User: The target is an archaeal protein containing an ArnR1-like winged helix-turn-helix domain, a fold best known for binding DNA. The binder is a 63-residue minibinder made of two helices joined by a short loop. These are the sequences I'm starting from.
Target: MPYKNNPLSRRGSIMPKIDEILMLLKNNKWHDLKEITEKVEVSIDKLEHILSFLSEYDFIQLGLNQKKVKLKPHLFKFLTEIQQLEKVTSING
Starting binder: MNKKEIKKAKKLLKKAYEILKRFEKMIEKQGGDLDEFVQQLRSFLESLIERVEKIIKKLKKKQ
Where on the target does the binder sit?

Reply: It lies along a largely greasy groove. One end is formed by the target's I18, L22, H49, I50 and F53, the middle by Y57, F59, F78, L79 and I82, and the far end by L85, V88, T89 and I91. Charged residues, among them K46, E56, E81 and E86, dot the rim. Both binder helices face this groove. Everything here, poses and verdicts alike, is computed from predicted complexes, and nothing has been measured.

User: The first variant pairs M26K, late in helix 1, with V52L in helix 2. What do those positions do?

Reply: M26 packs on the target's Y57, and V52 on its I82. The variant leaves predicted binding about where it was, so the starting design remains the running best. K26 still lies on Y57 and also reaches E56, while L52 keeps I82. Lysine's charge suits E56, but F23, L12, I19 and F37 shift their contacts too, so the small gain may simply be offset.

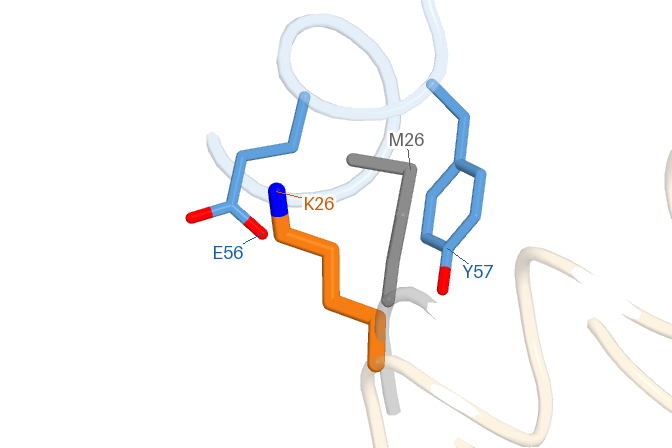
Close-up of M26K, with the old side chain in gray, the new one in orange and the target's E56 and Y57 in blue. Each close-up shows one of several predicted models, with close polar atoms joined by dashes; the text goes by what most predictions agree on, which may be fewer bonds.

User: Next, A9L in helix 1 and L34I in the loop.

Reply: A9 only grazes the target's L85, and L34 has no lasting contact. Together the substitutions are predicted to destabilize the complex strongly, and neither is kept. L9 does pack on L85, but L12 loses E81 and I82, and K15 loses F78. Perhaps the bulkier residue at 9 disturbs its neighbors, though the pair can't be separated.

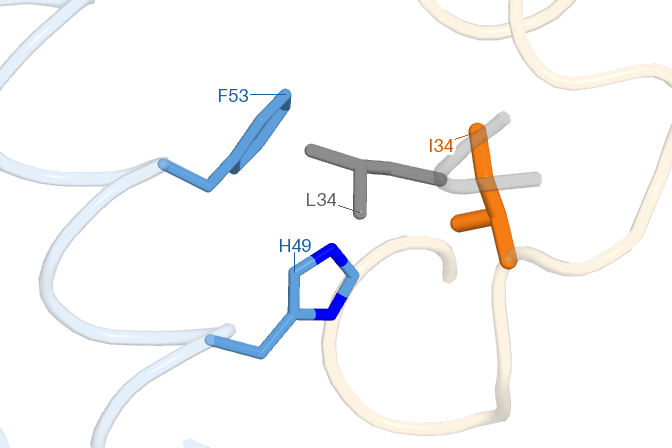
Close-up of L34I, with the target's H49 and F53.

User: Now I27Y near the end of helix 1, with G32R in the loop.

Reply: I27 lightly touches the target's Y57, and G32 touches nothing steadily. Here the modelled interaction gets stronger, and both substitutions carry forward. Y27 makes a hydrogen bond to Y57 through its own backbone, so the new side chain doesn't directly supply it. R32 has no steady partner in this pose, though its positive charge could suit the acidic E56 nearby. Which of the two helps isn't settled.

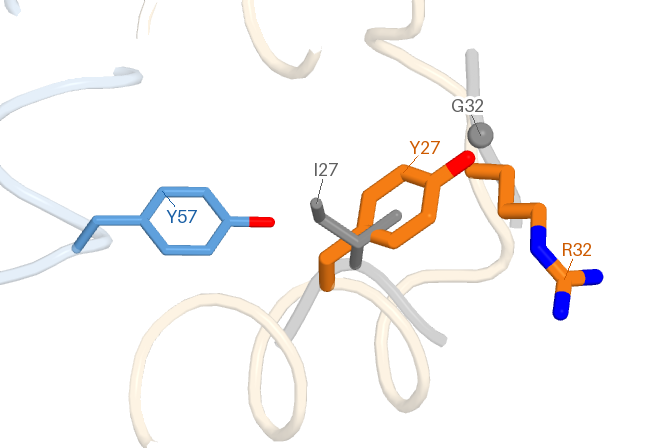
Close-up of I27Y and G32R, with the target's Y57.

User: On that new running best, R22Y in helix 1 and L59S near the end of helix 2?

Reply: R22 forms a salt bridge with the target's D58, and L59 packs on T89. The complex is predicted to become far less stable, so the running best stands. Y22 packs on Y57 but has no charge to pair with D58, and S59 loses its hold on T89. Either loss could matter, and the model doesn't say which dominates.

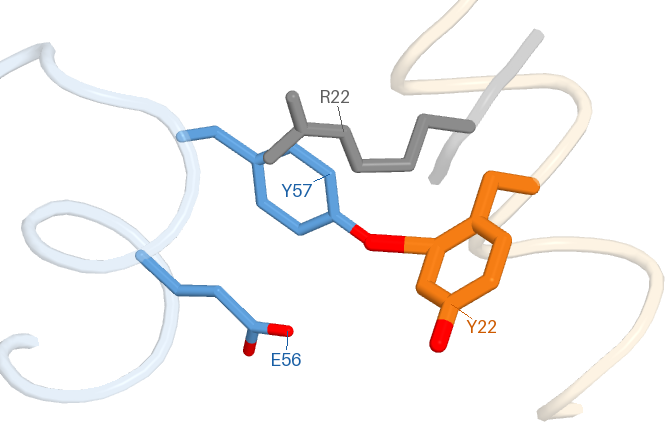
Close-up of R22Y, with the old binder laid onto the new pose and the target's E56 and Y57.

User: A single substitution next: F37N, early in helix 2.

Reply: F37 packs on the target's I18, I50 and F53, which looks like a solid greasy anchor. Even so, the variant is predicted to stabilize the complex, and N37 is carried forward. Asparagine keeps only F53, and contacts made by Y27, L34 and L41 disappear as well. The contacts don't explain the gain; they show only that a large aromatic isn't required here.

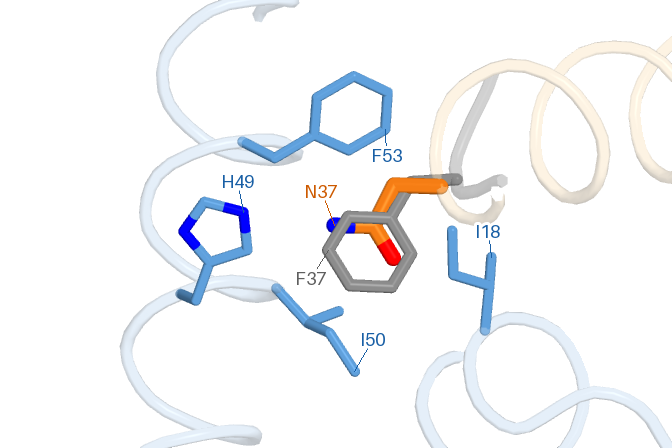
Close-up of F37N, with the target's I18, H49, I50 and F53.

User: Then E36D beside it, and K54L farther down helix 2.

Reply: E36 comes only loosely near the target's K46, and K54 has no steady contact. The prediction hardly moves, and the running best is unchanged. D36 makes no steady contact, while L54 now packs on I91. The added greasy contact brings no visible benefit in this pairing.

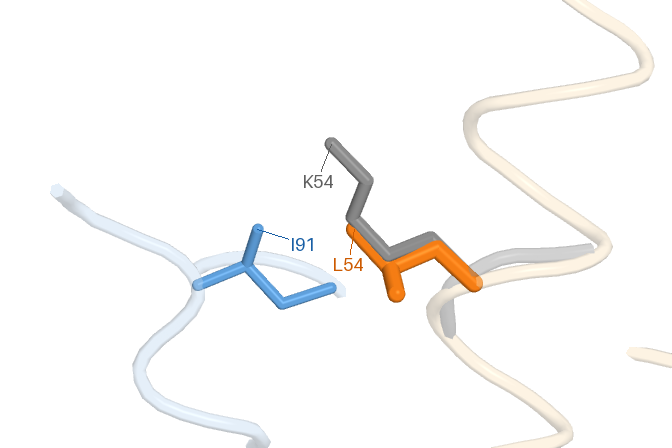
Close-up of K54L, with the target's I91.

User: What about E5H near the start of helix 1, with L41A in the middle of helix 2?

Reply: E5 packs on the target's L85 and V88, and L41 on F53, L54 and F59. The modelled interaction strengthens, and both substitutions join the running best. H5 keeps both of its contacts. A41 gives up L54, while F23 now packs on F53 and F59. A smaller residue at 41 may leave room for that aromatic ring, but E5H changed at the same time, so the credit is shared.

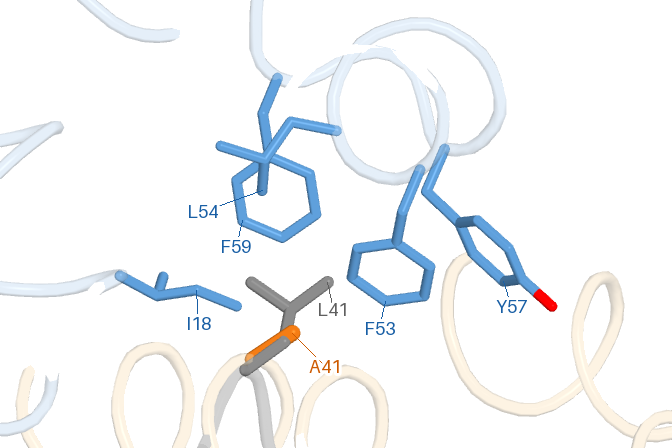
Close-up of L41A, with the target's I18, F53, L54, Y57 and F59.

User: From there, H5L together with V38D in helix 2?

Reply: H5 rests on the target's L85 and V88, and V38 on F53. Predicted binding falls sharply, so H5 and V38 stay. L5 touches its old partners only faintly, D38 still lies against F53, and Q30 loses its contacts with E56 and Y57. A negative charge against a greasy aromatic is a plausible problem, though H5L may contribute.

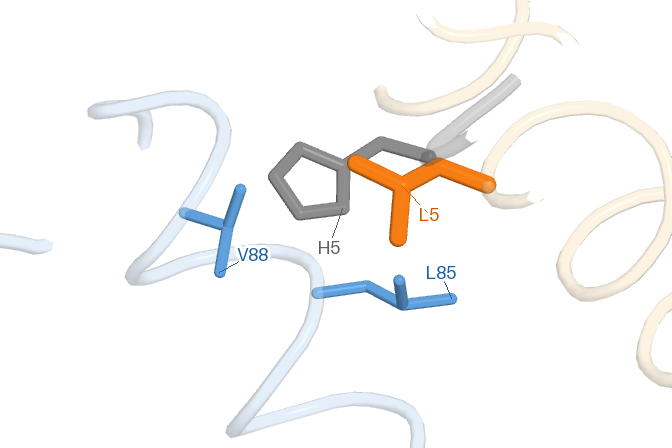
Close-up of H5L, with the target's L85 and V88.

User: Y27A with V38G?

Reply: Y27 lightly touches the target's Y57, while V38 packs on F53. This variant is predicted to destabilize the complex by a wide margin and is dropped. A27 touches Y57 about as lightly as before, but G38 nearly lets go of F53, and F23, Q30 and R32 lose contacts too. Glycine has no side chain to fill the space, and it also tends to loosen a helix.

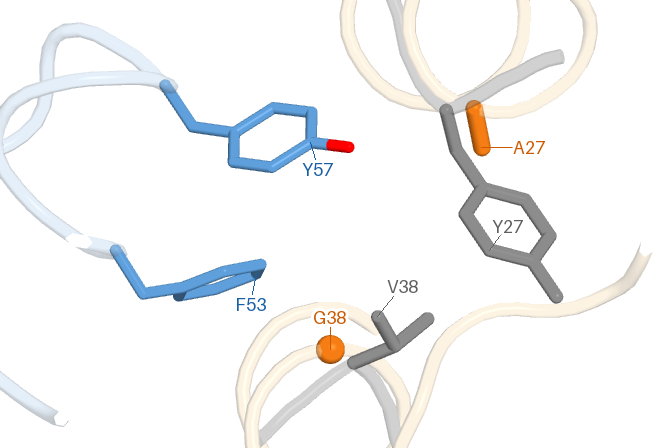
Close-up of Y27A and V38G, with the target's F53 and Y57.

User: I19M and M26K, both in helix 1?

Reply: I19 packs on the target's F78, and M26 on Y57. The computed result is essentially level, so the running best stays put. M19 holds F78, and K26 holds Y57 while its side chain hydrogen-bonds to the backbone of E56. Q30, however, loses packing on both E56 and Y57, which may cancel that gain.

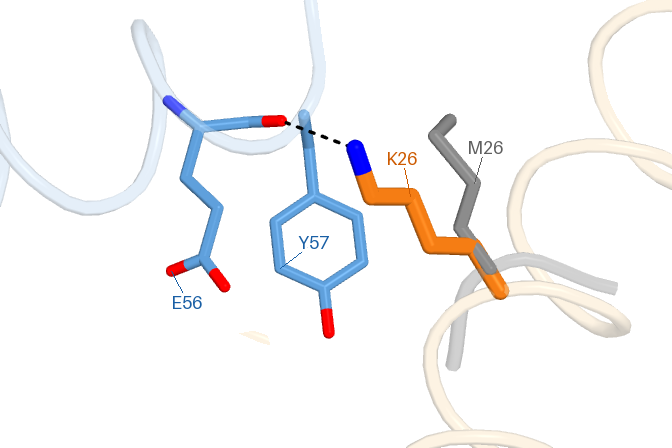
Close-up of M26K, with the target's E56 and Y57.

User: Y27A by itself?

Reply: Y27's contact with the target's Y57 is slight to begin with. Removing the ring makes no real difference to predicted binding, and Y27 is retained. A27 makes the same faint contact. The tyrosine side chain therefore seems dispensable in this background, which points to V38G as the likelier source of the earlier loss with Y27A.

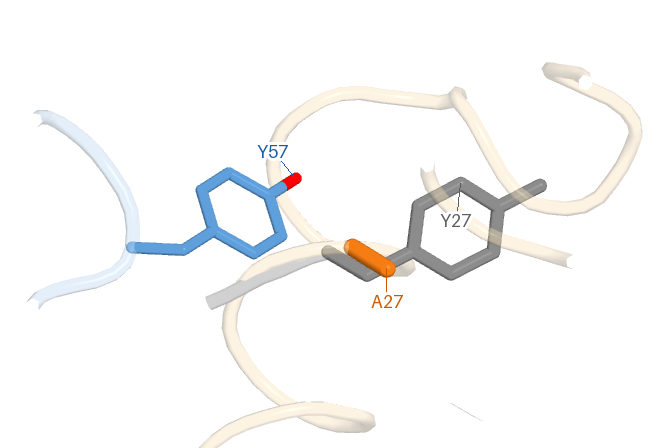
Close-up of Y27A, with the target's Y57.

User: And Y27A with I19M?

Reply: I19 lies on the target's F78, and Y27 just reaches Y57. Again the modelled interaction is neither clearly stronger nor weaker, and nothing is adopted. M19 still covers F78, and A27 still brushes Y57. Isoleucine and methionine are both greasy, so either can plausibly cover that ring.

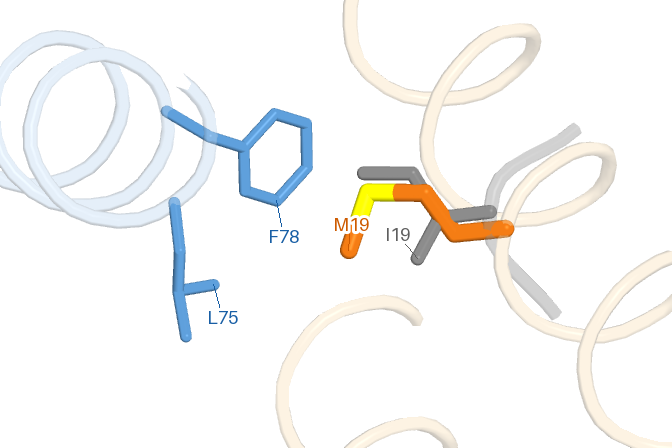
Close-up of I19M, with the target's L75 and F78.

User: L12F in helix 1, plus N37K in helix 2?

Reply: L12 packs on the target's F78, E81 and I82, and N37 on F53. The predicted complex is much weaker, so both old residues remain. The model no longer places the binder reliably, so the new contacts can't be read. Phenylalanine's bulk at 12 or lysine's charge near the target's K46 might be at fault, but the pair leaves that open.

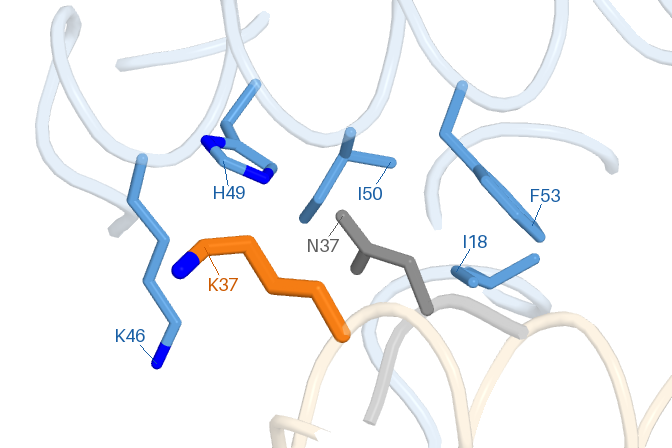
Close-up of N37K, with the target's I18, K46, H49, I50 and F53.

User: F44L in helix 2, with K58E near its end?

Reply: F44 packs on the target's L22, F59 and L79, and K58 on T89 and I91. The variant is predicted to be far less stable and goes no further. L44 keeps only L22, and E58 keeps only I91. Losing the broad aromatic ring is a reasonable suspect, although the charge reversal at 58 can't be excluded.

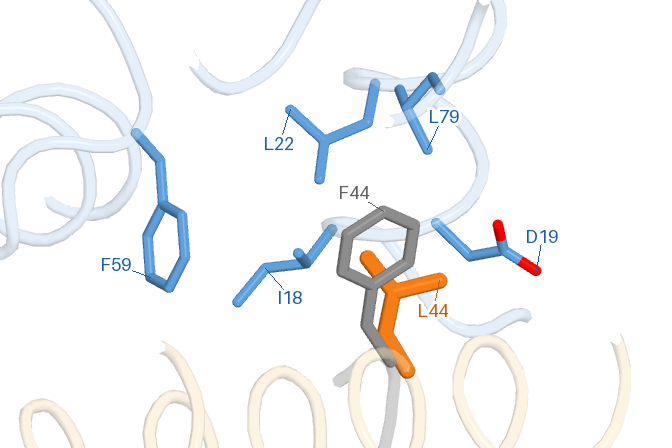
Close-up of F44L, with the target's I18, D19, L22, F59 and L79.

User: H5N alone?

Reply: H5 packs on the target's L85 and V88. Predicted binding holds steady, leaving H5 in place. N5 keeps L85 but loses V88. This edge position seems to tolerate a smaller polar residue.

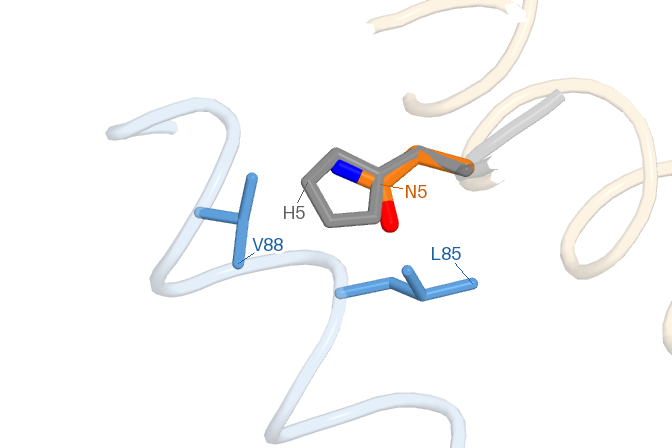
Close-up of H5N, with the target's L85 and V88.

User: H5Q with F23L, then?

Reply: F23 packs on the target's F53, Y57 and F59, and H5 on L85 and V88. The pair greatly weakens the modelled interaction and isn't kept. Q5 holds L85, but L23 retains only Y57, while I19 and Q30 also lose contacts. Since H5N is tolerated, losing the ring at 23 is the likelier cause, though not a proven one.

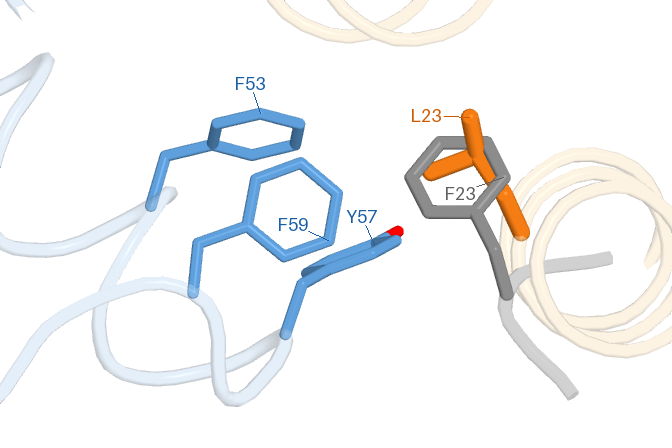
Close-up of F23L, with the target's F53, Y57 and F59.

User: Y27H with L45R in helix 2?

Reply: L45 packs on the target's F59, and Y27 barely meets Y57. The complex is predicted to be strongly destabilized, so the running best holds. H27 contacts Y57 just as faintly, while R45 has no steady partner. A charged side chain fits poorly beside a greasy ring, and Y27A's neutrality also makes L45R the main suspect.

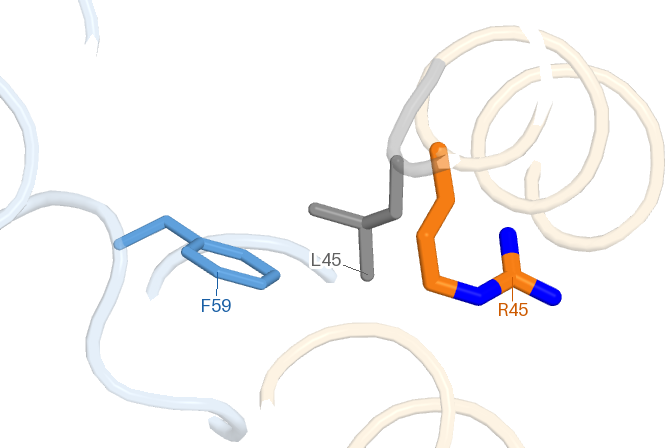
Close-up of L45R, with the target's F59.

User: And L48F with R51F, one turn apart in helix 2?

Reply: L48 packs on the target's F78, L79 and I82; R51 packs on I82 and forms a salt bridge with E86. Predicted binding drops steeply, and neither substitution is kept. The binder's placement is no longer dependable, so its contacts say little. Extra bulk at 48 and the lost charge at 51 are both possible reasons.

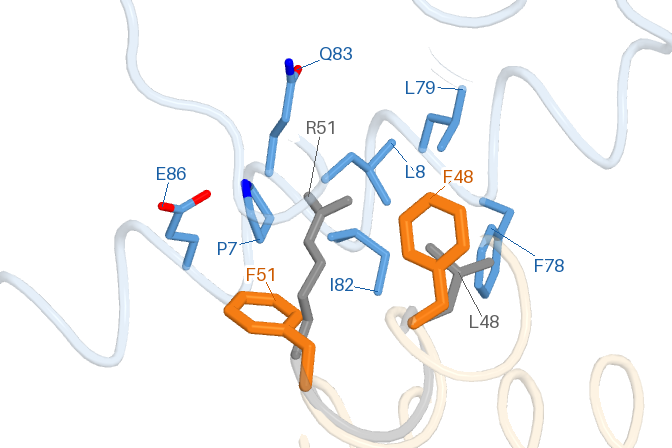
Close-up of L48F and R51F, with the target's P7, L8, F78, L79, I82, Q83 and E86.

User: So which design finishes as the overall best, and what does this target want?

Reply: The best is the one carrying E5H, I27Y, G32R, F37N and L41A, predicted to bind far better than the start.
Final binder: MNKKHIKKAKKLLKKAYEILKRFEKMYEKQGRDLDENVQQARSFLESLIERVEKIIKKLKKKQ

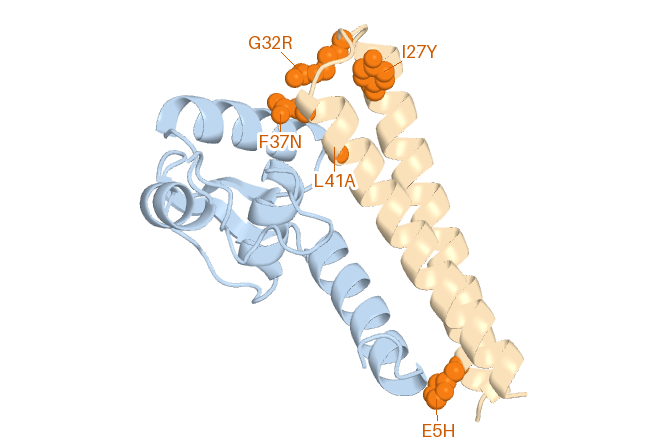
The whole final complex, with the target in pale blue, the binder in pale orange and the side chains that differ from the start as orange spheres.

User: What should I take from it for a new design?

Reply: The predictions favor a greasy, well-fitted core. L12, L45 and L48 cover the target's F59, F78, L79 and I82, while F23 and F44 add broad rings around F53, Y57, F59 and L79. Variants that changed any of these five residues fared far worse, though always alongside a second substitution. V38 should stay a modest greasy residue against F53, since both glycine and aspartate appeared in much weaker variants.

Bigger isn't always better. Position 37 does well with asparagine instead of phenylalanine, and alanine at 41 came with a gain, though shared with E5H. Position 19 accepts isoleucine or methionine, 26 methionine or lysine, and 27 tyrosine or alanine.

At the rim, charge should match the target. R51 pairs with E86, and in the final model R32 pairs with E56, making G32R a plausible contributor to its gain. Position 5 tolerates histidine or asparagine. The things to avoid are charge facing the greasy core, loss of its aromatic rings, and bulk added where the fit is already close, with the caution that most of these warnings come from paired substitutions.